The starting design is a 71-residue minibinder: QLPDVSNMTYEEILAMLSKLPPSASSRLYRKLRKNPGISPRTLRQFERALAEIAMSDAGGADDADDADDDQ

Its target is a CENP-V/GFA domain-containing protein from Burkholderiales: MPRSHKFRKSSKLQMNQRASSYKGACLCGQVEFELAGEPLTFYVCHCTVCQRRTGGAALPVMLVPRTHLHILSGEAPLVEFQVNEKHRRRSRICPRCETRLWAEPLDKPNISILRPGNLYDQRSFEPVAHVYTRSKQSWFLIPDSVAQFETYPADPKMLITLWQQGRRSGAGD

All structures and binding effects here are computed, not measured.

On binder helix 2, Y29 rests against target A36 and H68, while R33 forms a salt bridge with target E34. On helix 3, A54 meets target P65 and N110, M55 meets target L40 and I160, and D57 hydrogen-bonds to target N110. An acidic tail runs on past target K108, R89 and R53. Each mutant is built on, and compared with, the best design so far, called the template. Mutations always refer to the binder.

In the tail, D65 forms a salt bridge with target R53. Up, down or flat: how is D65G predicted to affect binding?

Prediction: Flat. Glycine gives up the salt bridge and only grazes target V49, R53, V83 and R89. A charge pair on a flexible tail probably contributes little, since water competes for both partners. The template stays.

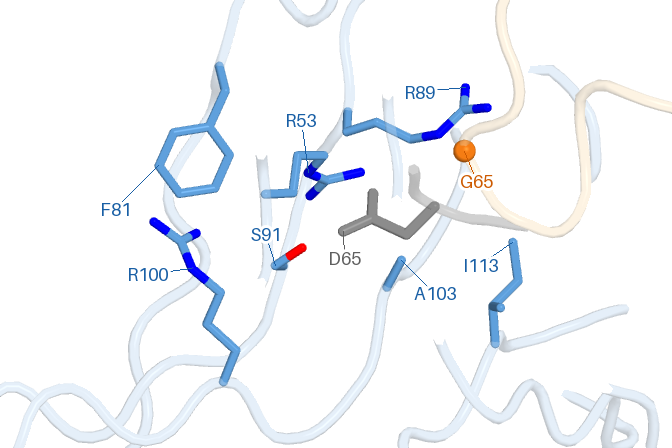
D65G, with the old side chain gray, the new residue orange and target residues, including R53 and R89, blue. The close-ups each come from a single predicted structure, whose polar contacts are dashed; the text goes by what most predictions agree on, which may be fewer bonds.

Binder S26 lies against target T67. Y29 and R33, besides their contacts above, hydrogen-bond to the backbone of target A36 and S20, respectively, and M55 covers target L40 and I160. Is S26T+Y29L+R33E+M55S best categorised as affinity-enhancing, affinity-reducing or affinity-neutral?

Prediction: Strongly affinity-reducing. The mutant cannot be placed reliably on the target. R33E would face target E34 with a like charge, while Y29L and M55S remove an aromatic ring and a hydrophobic contact. Any of these could contribute, and none is kept.

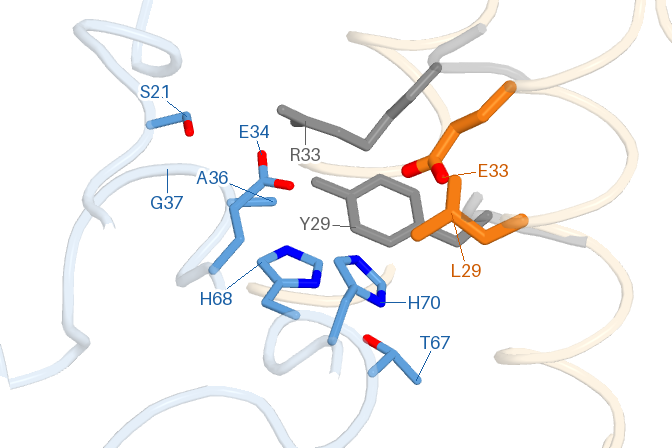
R33E and Y29L, with target E34, A36 and H68.

Binder A54 sits against target P65 and N110, and M55 against target L40 and I160. A67 skims target C47, V49 and C50, and D68 touches target V49. Is A54N+M55L+A67Y+D68F expected to increase affinity?

Prediction: No; a large decrease is expected. No dependable binding arrangement emerges, so contacts cannot explain the loss. Asparagine may be a poor fit where the small A54 sat, but its effect is not isolated. The template is unchanged.

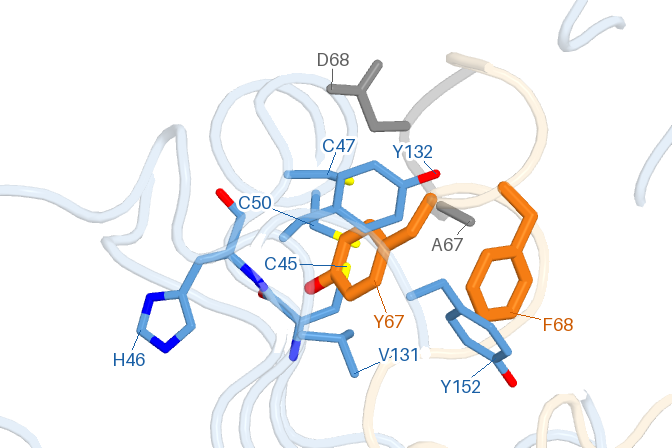
D68F and A67Y laid onto the template's pose, with target C47, C50 and Y132.

On helix 3, A51 only just reaches target L40 and P65. Would you classify A51L as affinity-enhancing, affinity-reducing or neutral?

Prediction: Neutral. Leucine settles against target P65, and binder P22 picks up target R66, but binder A54 loses target N110. The gains and the loss may cancel, and alanine stays.

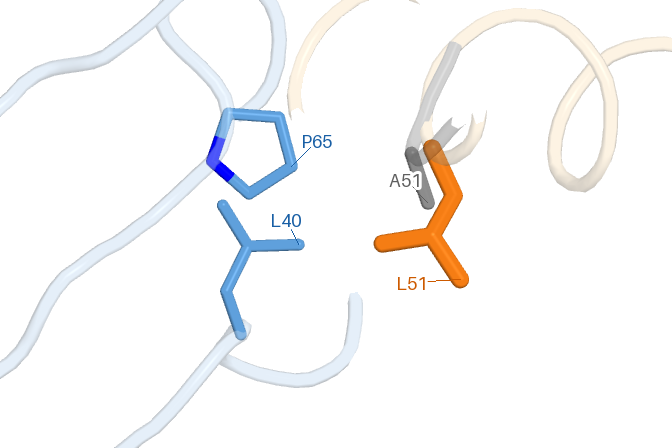
A51L, with target L40 and P65.

Binder S26 touches target T67, and P40 touches target Q17. The G60 backbone hydrogen-bonds to target Y152, and D70 brushes target R134. Does S26N+P40S+G60D+D70E send predicted binding up, down or leave it flat?

Prediction: Down, by a lot. N26 still meets target T67, but S40 and D60 only graze target R18 and K108, respectively, and E70 has no lasting partner. The tail also loses packing with target Y152 and L63 and a salt bridge to target K108. These losses cluster just after binder position 60, suggesting that glycine's flexibility matters there, though the other mutations may share the blame. The mutant is dropped.

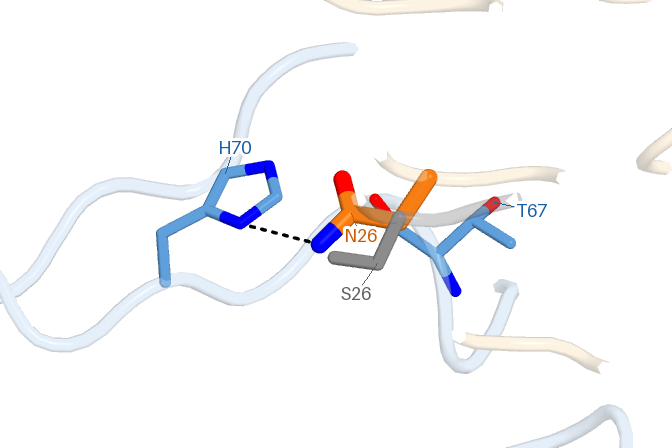
S26N, with target T67 and H70.

Binder Y29 and R33 hold the patch around target E34, A36 and H68, A54 meets target P65 and N110, and D65 pairs with target R53. Which category fits Y29V+R33Y+A54S+D65E: affinity-enhancing, affinity-reducing or affinity-neutral?

Prediction: Affinity-reducing, by a wide margin. The binder shifts, V29 and Y33 find no stable partners, and helix 2 also lets go of target P109, T67 and H70. S54 merely skims target N110 and I111. New contacts, from the E65 backbone to target R89 and from M55 to target L63, do not compensate. The release of helix 2 is the likely cause, and the template stands.

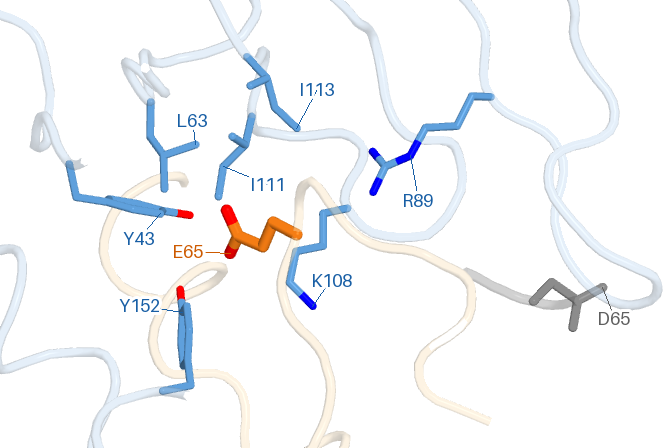
D65E, with the old binder laid onto the new pose near target L63, R89 and K108.

Binder D62 forms a salt bridge with target K108 and a backbone hydrogen bond to target R89, but lies near the like charge of target D107. Is D62S expected to raise affinity?

Prediction: No; essentially no change is expected. Serine hydrogen-bonds to target K108, and binder D63 gains a hydrogen bond to target Y152 as A61 loses contact with that residue. Removing the charge plausibly sheds an attraction and a repulsion together. D62 is retained.

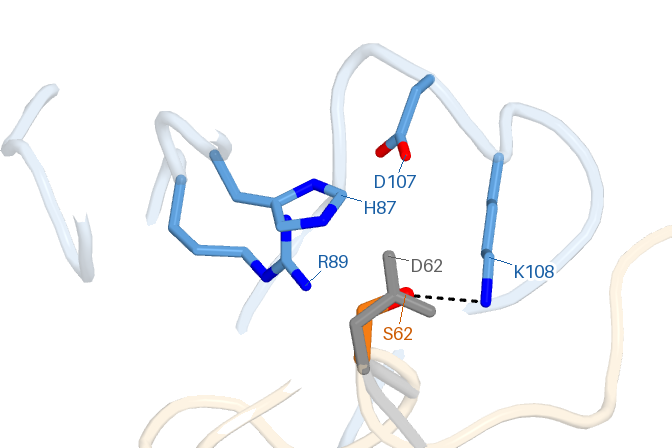
D62S, with target R89, D107 and K108.

On helix 2, P22 rests on target P109. How would you classify P22V: affinity-enhancing, affinity-reducing or neutral?

Prediction: Affinity-enhancing. Valine lies against target R66 instead. Its branched hydrocarbon may suit the nonpolar stem of that arginine, and removing proline's ring may let the helix settle differently. P22V joins the template.

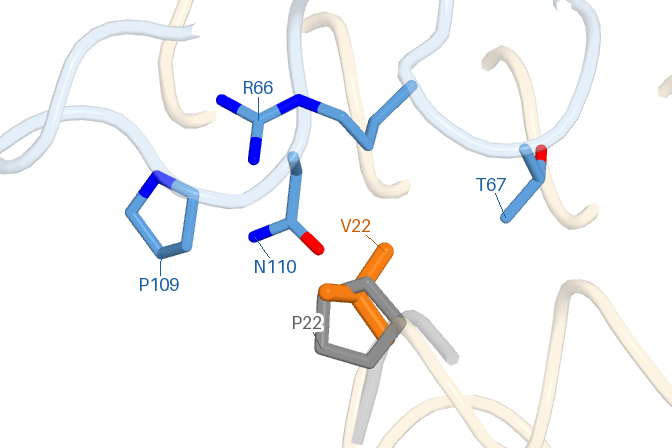
P22V, with target R66 and P109.

In the tail, D69 has no consistent partner on the target. Up, down or flat: what does D69Y do to modelled binding?

Prediction: Flat. Tyrosine only brushes target N84 and H87, probably burying too little of its ring to help. It is not adopted.

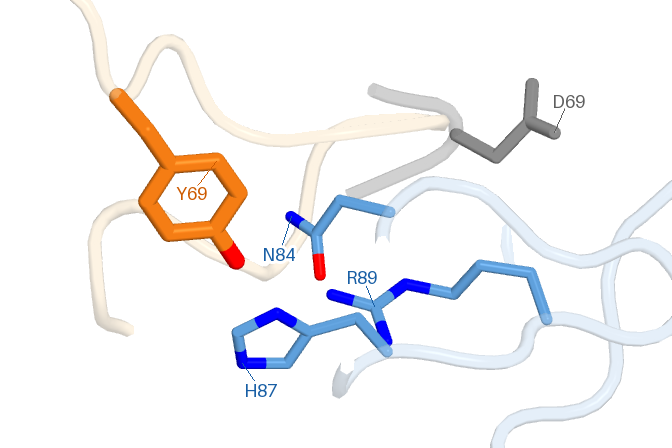
D69Y, with the old binder laid onto the new pose near target N84, H87 and R89.

D69R reverses the charge of the same unpartnered aspartate. Is it best categorised as affinity-enhancing, affinity-reducing or affinity-neutral?

Prediction: Affinity-neutral. R69 hydrogen-bonds to target Y132 through its backbone, which any residue could offer. Acidic, aromatic and basic side chains fare alike here, so the position seems permissive. The template keeps D69.

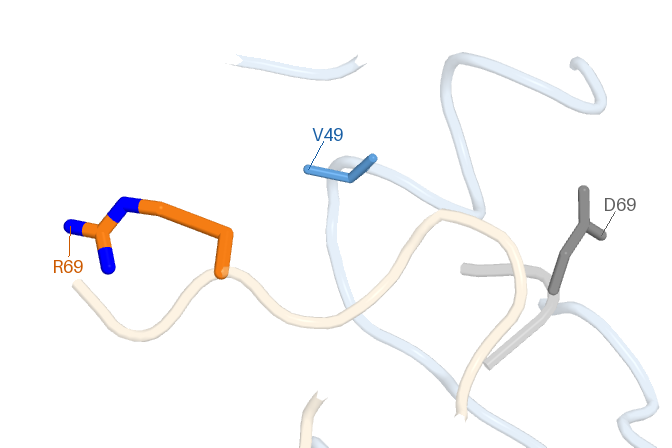
D69R, with the old binder laid onto the new pose and target V49 drawn.

Binder V22 touches target R66, R48 has no regular contact, and D68 touches target V49. D57 lies against target K108 and hydrogen-bonds to both the backbone and side chain of target N110. Is V22I+R48W+D57Y+D68M expected to increase affinity?

Prediction: No; a steep decrease is expected. The mutant has no trustworthy placement on the target. D57Y is a reasonable suspect, because a bulky ring is unlikely to reproduce a short carboxylate's hydrogen bonds, but it is not tested alone. The set is discarded.

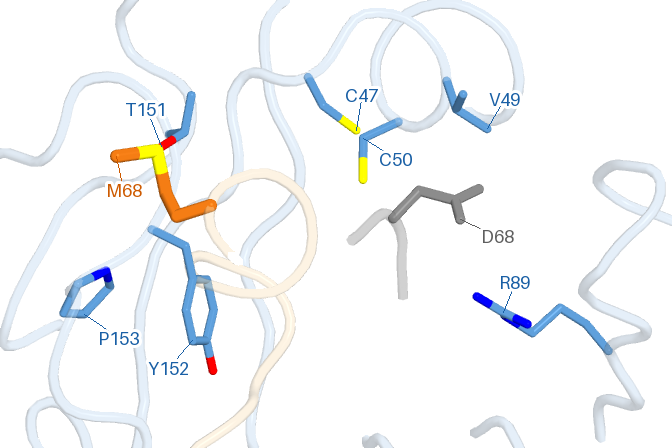
D68M laid onto the template's pose, with target C47, V49 and C50.

In the template, R44 hydrogen-bonds to the backbone of target N16 and lies along target Q17 and R18. D65 now has no lasting contact, A67 grazes target C45, C47 and C50, and D68 meets target V49. Would you classify R44Y+D65S+A67S+D68F as affinity-enhancing, affinity-reducing or neutral?

Prediction: Neutral. Y44 skims target Q17, S65 skims target R89, S67 rests on target C47, and F68 finds no firm partner. Binder P40 and E47 gain contact with target R18 and H68, respectively, while M55 and A58 lose backbone hydrogen bonds to target K157. This looks like an even trade, and the template holds.

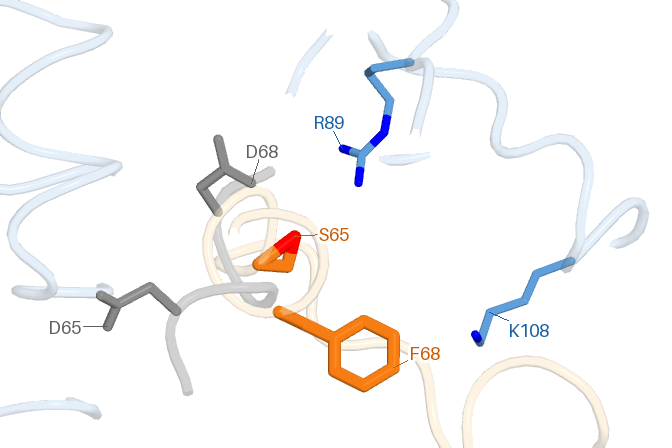
D68F and D65S, with the old binder laid onto the new pose near target R89 and K108.

Binder R44 again starts along target N16 to R18, and A54 against target P65 and N110. A64 has no stable contact, and A67 lightly touches the same target cysteines. With R44S+A54Q+A64I+A67W, is predicted binding up, down or flat?

Prediction: Down. The binder shifts and makes new contacts. S44 hydrogen-bonds to target H68, Q54 spreads over target K108 to I111, I64 brushes target Y43 and R89, and W67 meets target V83 and H87. However, helix 2 loses its packing with target R66 and T67 and its hydrogen bond to target A36. The longer residue at 54 may push the binder out of place at a cost the new contacts do not repay. Nothing is carried forward.

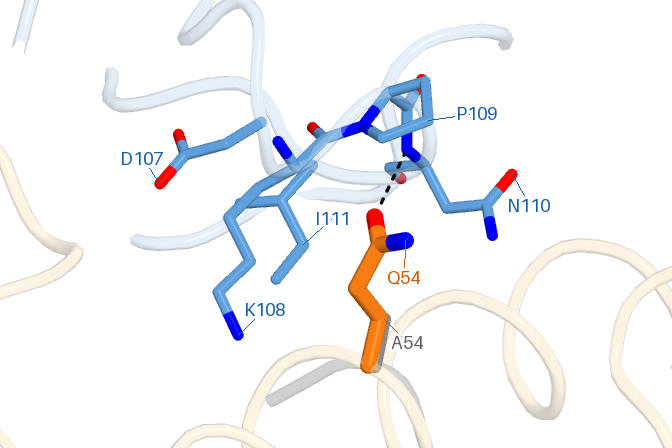
A54Q, with the old binder laid onto the new pose beside target D107 to I111.

Binder R30 touches target H70. M55 covers target L40 and I160, and its backbone hydrogen-bonds to target K157. G59 just reaches target K108, Y152 and P156, and Q71 has no regular partner. Which category fits R30W+M55I+G59L+Q71H: affinity-enhancing, affinity-reducing or affinity-neutral?

Prediction: Affinity-enhancing. In a shifted pose, W30 spans target E34, A36, H68 and H70 and hydrogen-bonds to the backbone of target T67. I55 keeps target L40 and I160, L59 covers target P156, K157 and I160, and H71 meets target Y132. Binder A58 swaps its backbone bond from target K157 to K108 and reaches target I111, while Y29 loses its bond to target A36. Broader burial by tryptophan and leucine is a plausible explanation, though no mutation can be credited alone. All four enter the template.

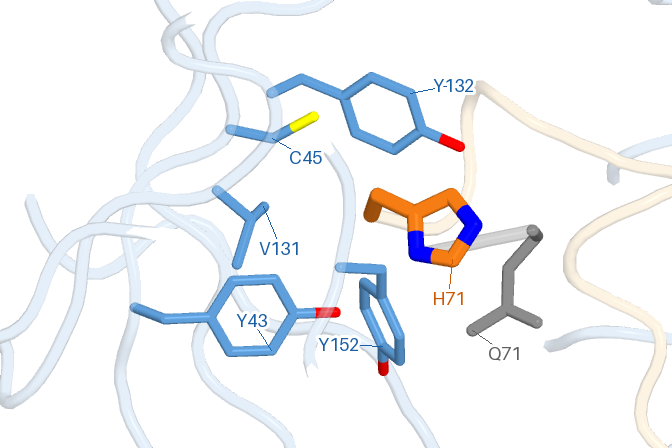
Q71H, with the old binder laid onto the new pose near target Y43, Y132 and Y152.

In this template, D70 lightly touches target Y43, V61 and H87. Is D70S expected to increase affinity?

Prediction: No; no real change is expected. S70 makes a backbone hydrogen bond to target R89, which probably counts for little so near the flexible end of the chain. D70 stays.

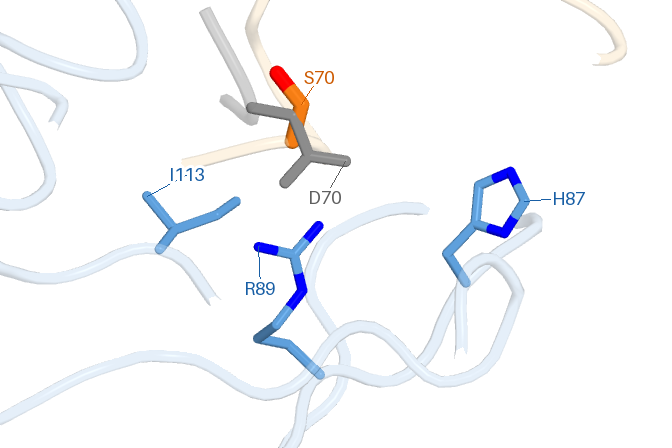
D70S, with target H87, R89 and I113.

The best design overall carries P22V+R30W+M55I+G59L+Q71H. Its interface is modelled with confidence, and it is predicted to bind better than the start: QLPDVSNMTYEEILAMLSKLPVSASSRLYWKLRKNPGISPRTLRQFERALAEIAISDALGADDADDADDDH

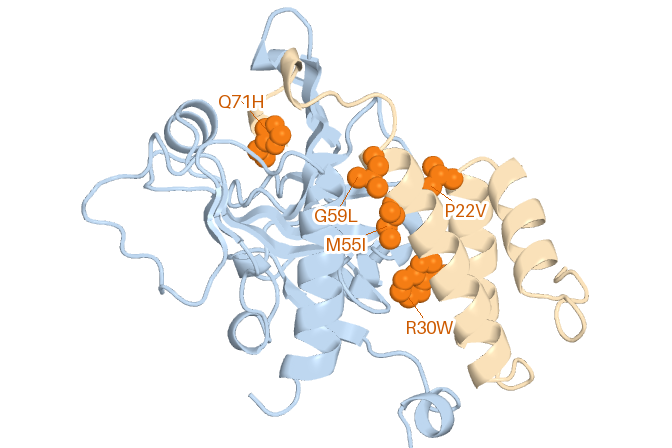
The final complex, with the target pale blue, the binder pale orange and the side chains that differ from the start as orange spheres.

The predictions favor a binder that keeps helices 2 and 3 seated together. On helix 2, that means valine at 22 against target R66, the only gain traced to a single mutation. It also means aromatic rings at 29 and 30 over target A36 and H68, and arginine at 33 opposite target E34. On helix 3, they favor a small alanine at 54 by target P65, aspartate at 57 bonded to target N110, and branched hydrophobic residues at 55 and 59 around target I160, followed by glycine at 60.

They disfavor mutants that remove Y29 and R33 together, put a polar residue at 54, or replace D57 or G60, although each warning rests on combined mutations. Single changes at tail positions 62, 65, 69 and 70 leave predicted binding about level, so a new tail contact is unlikely to be worth unseating either helix.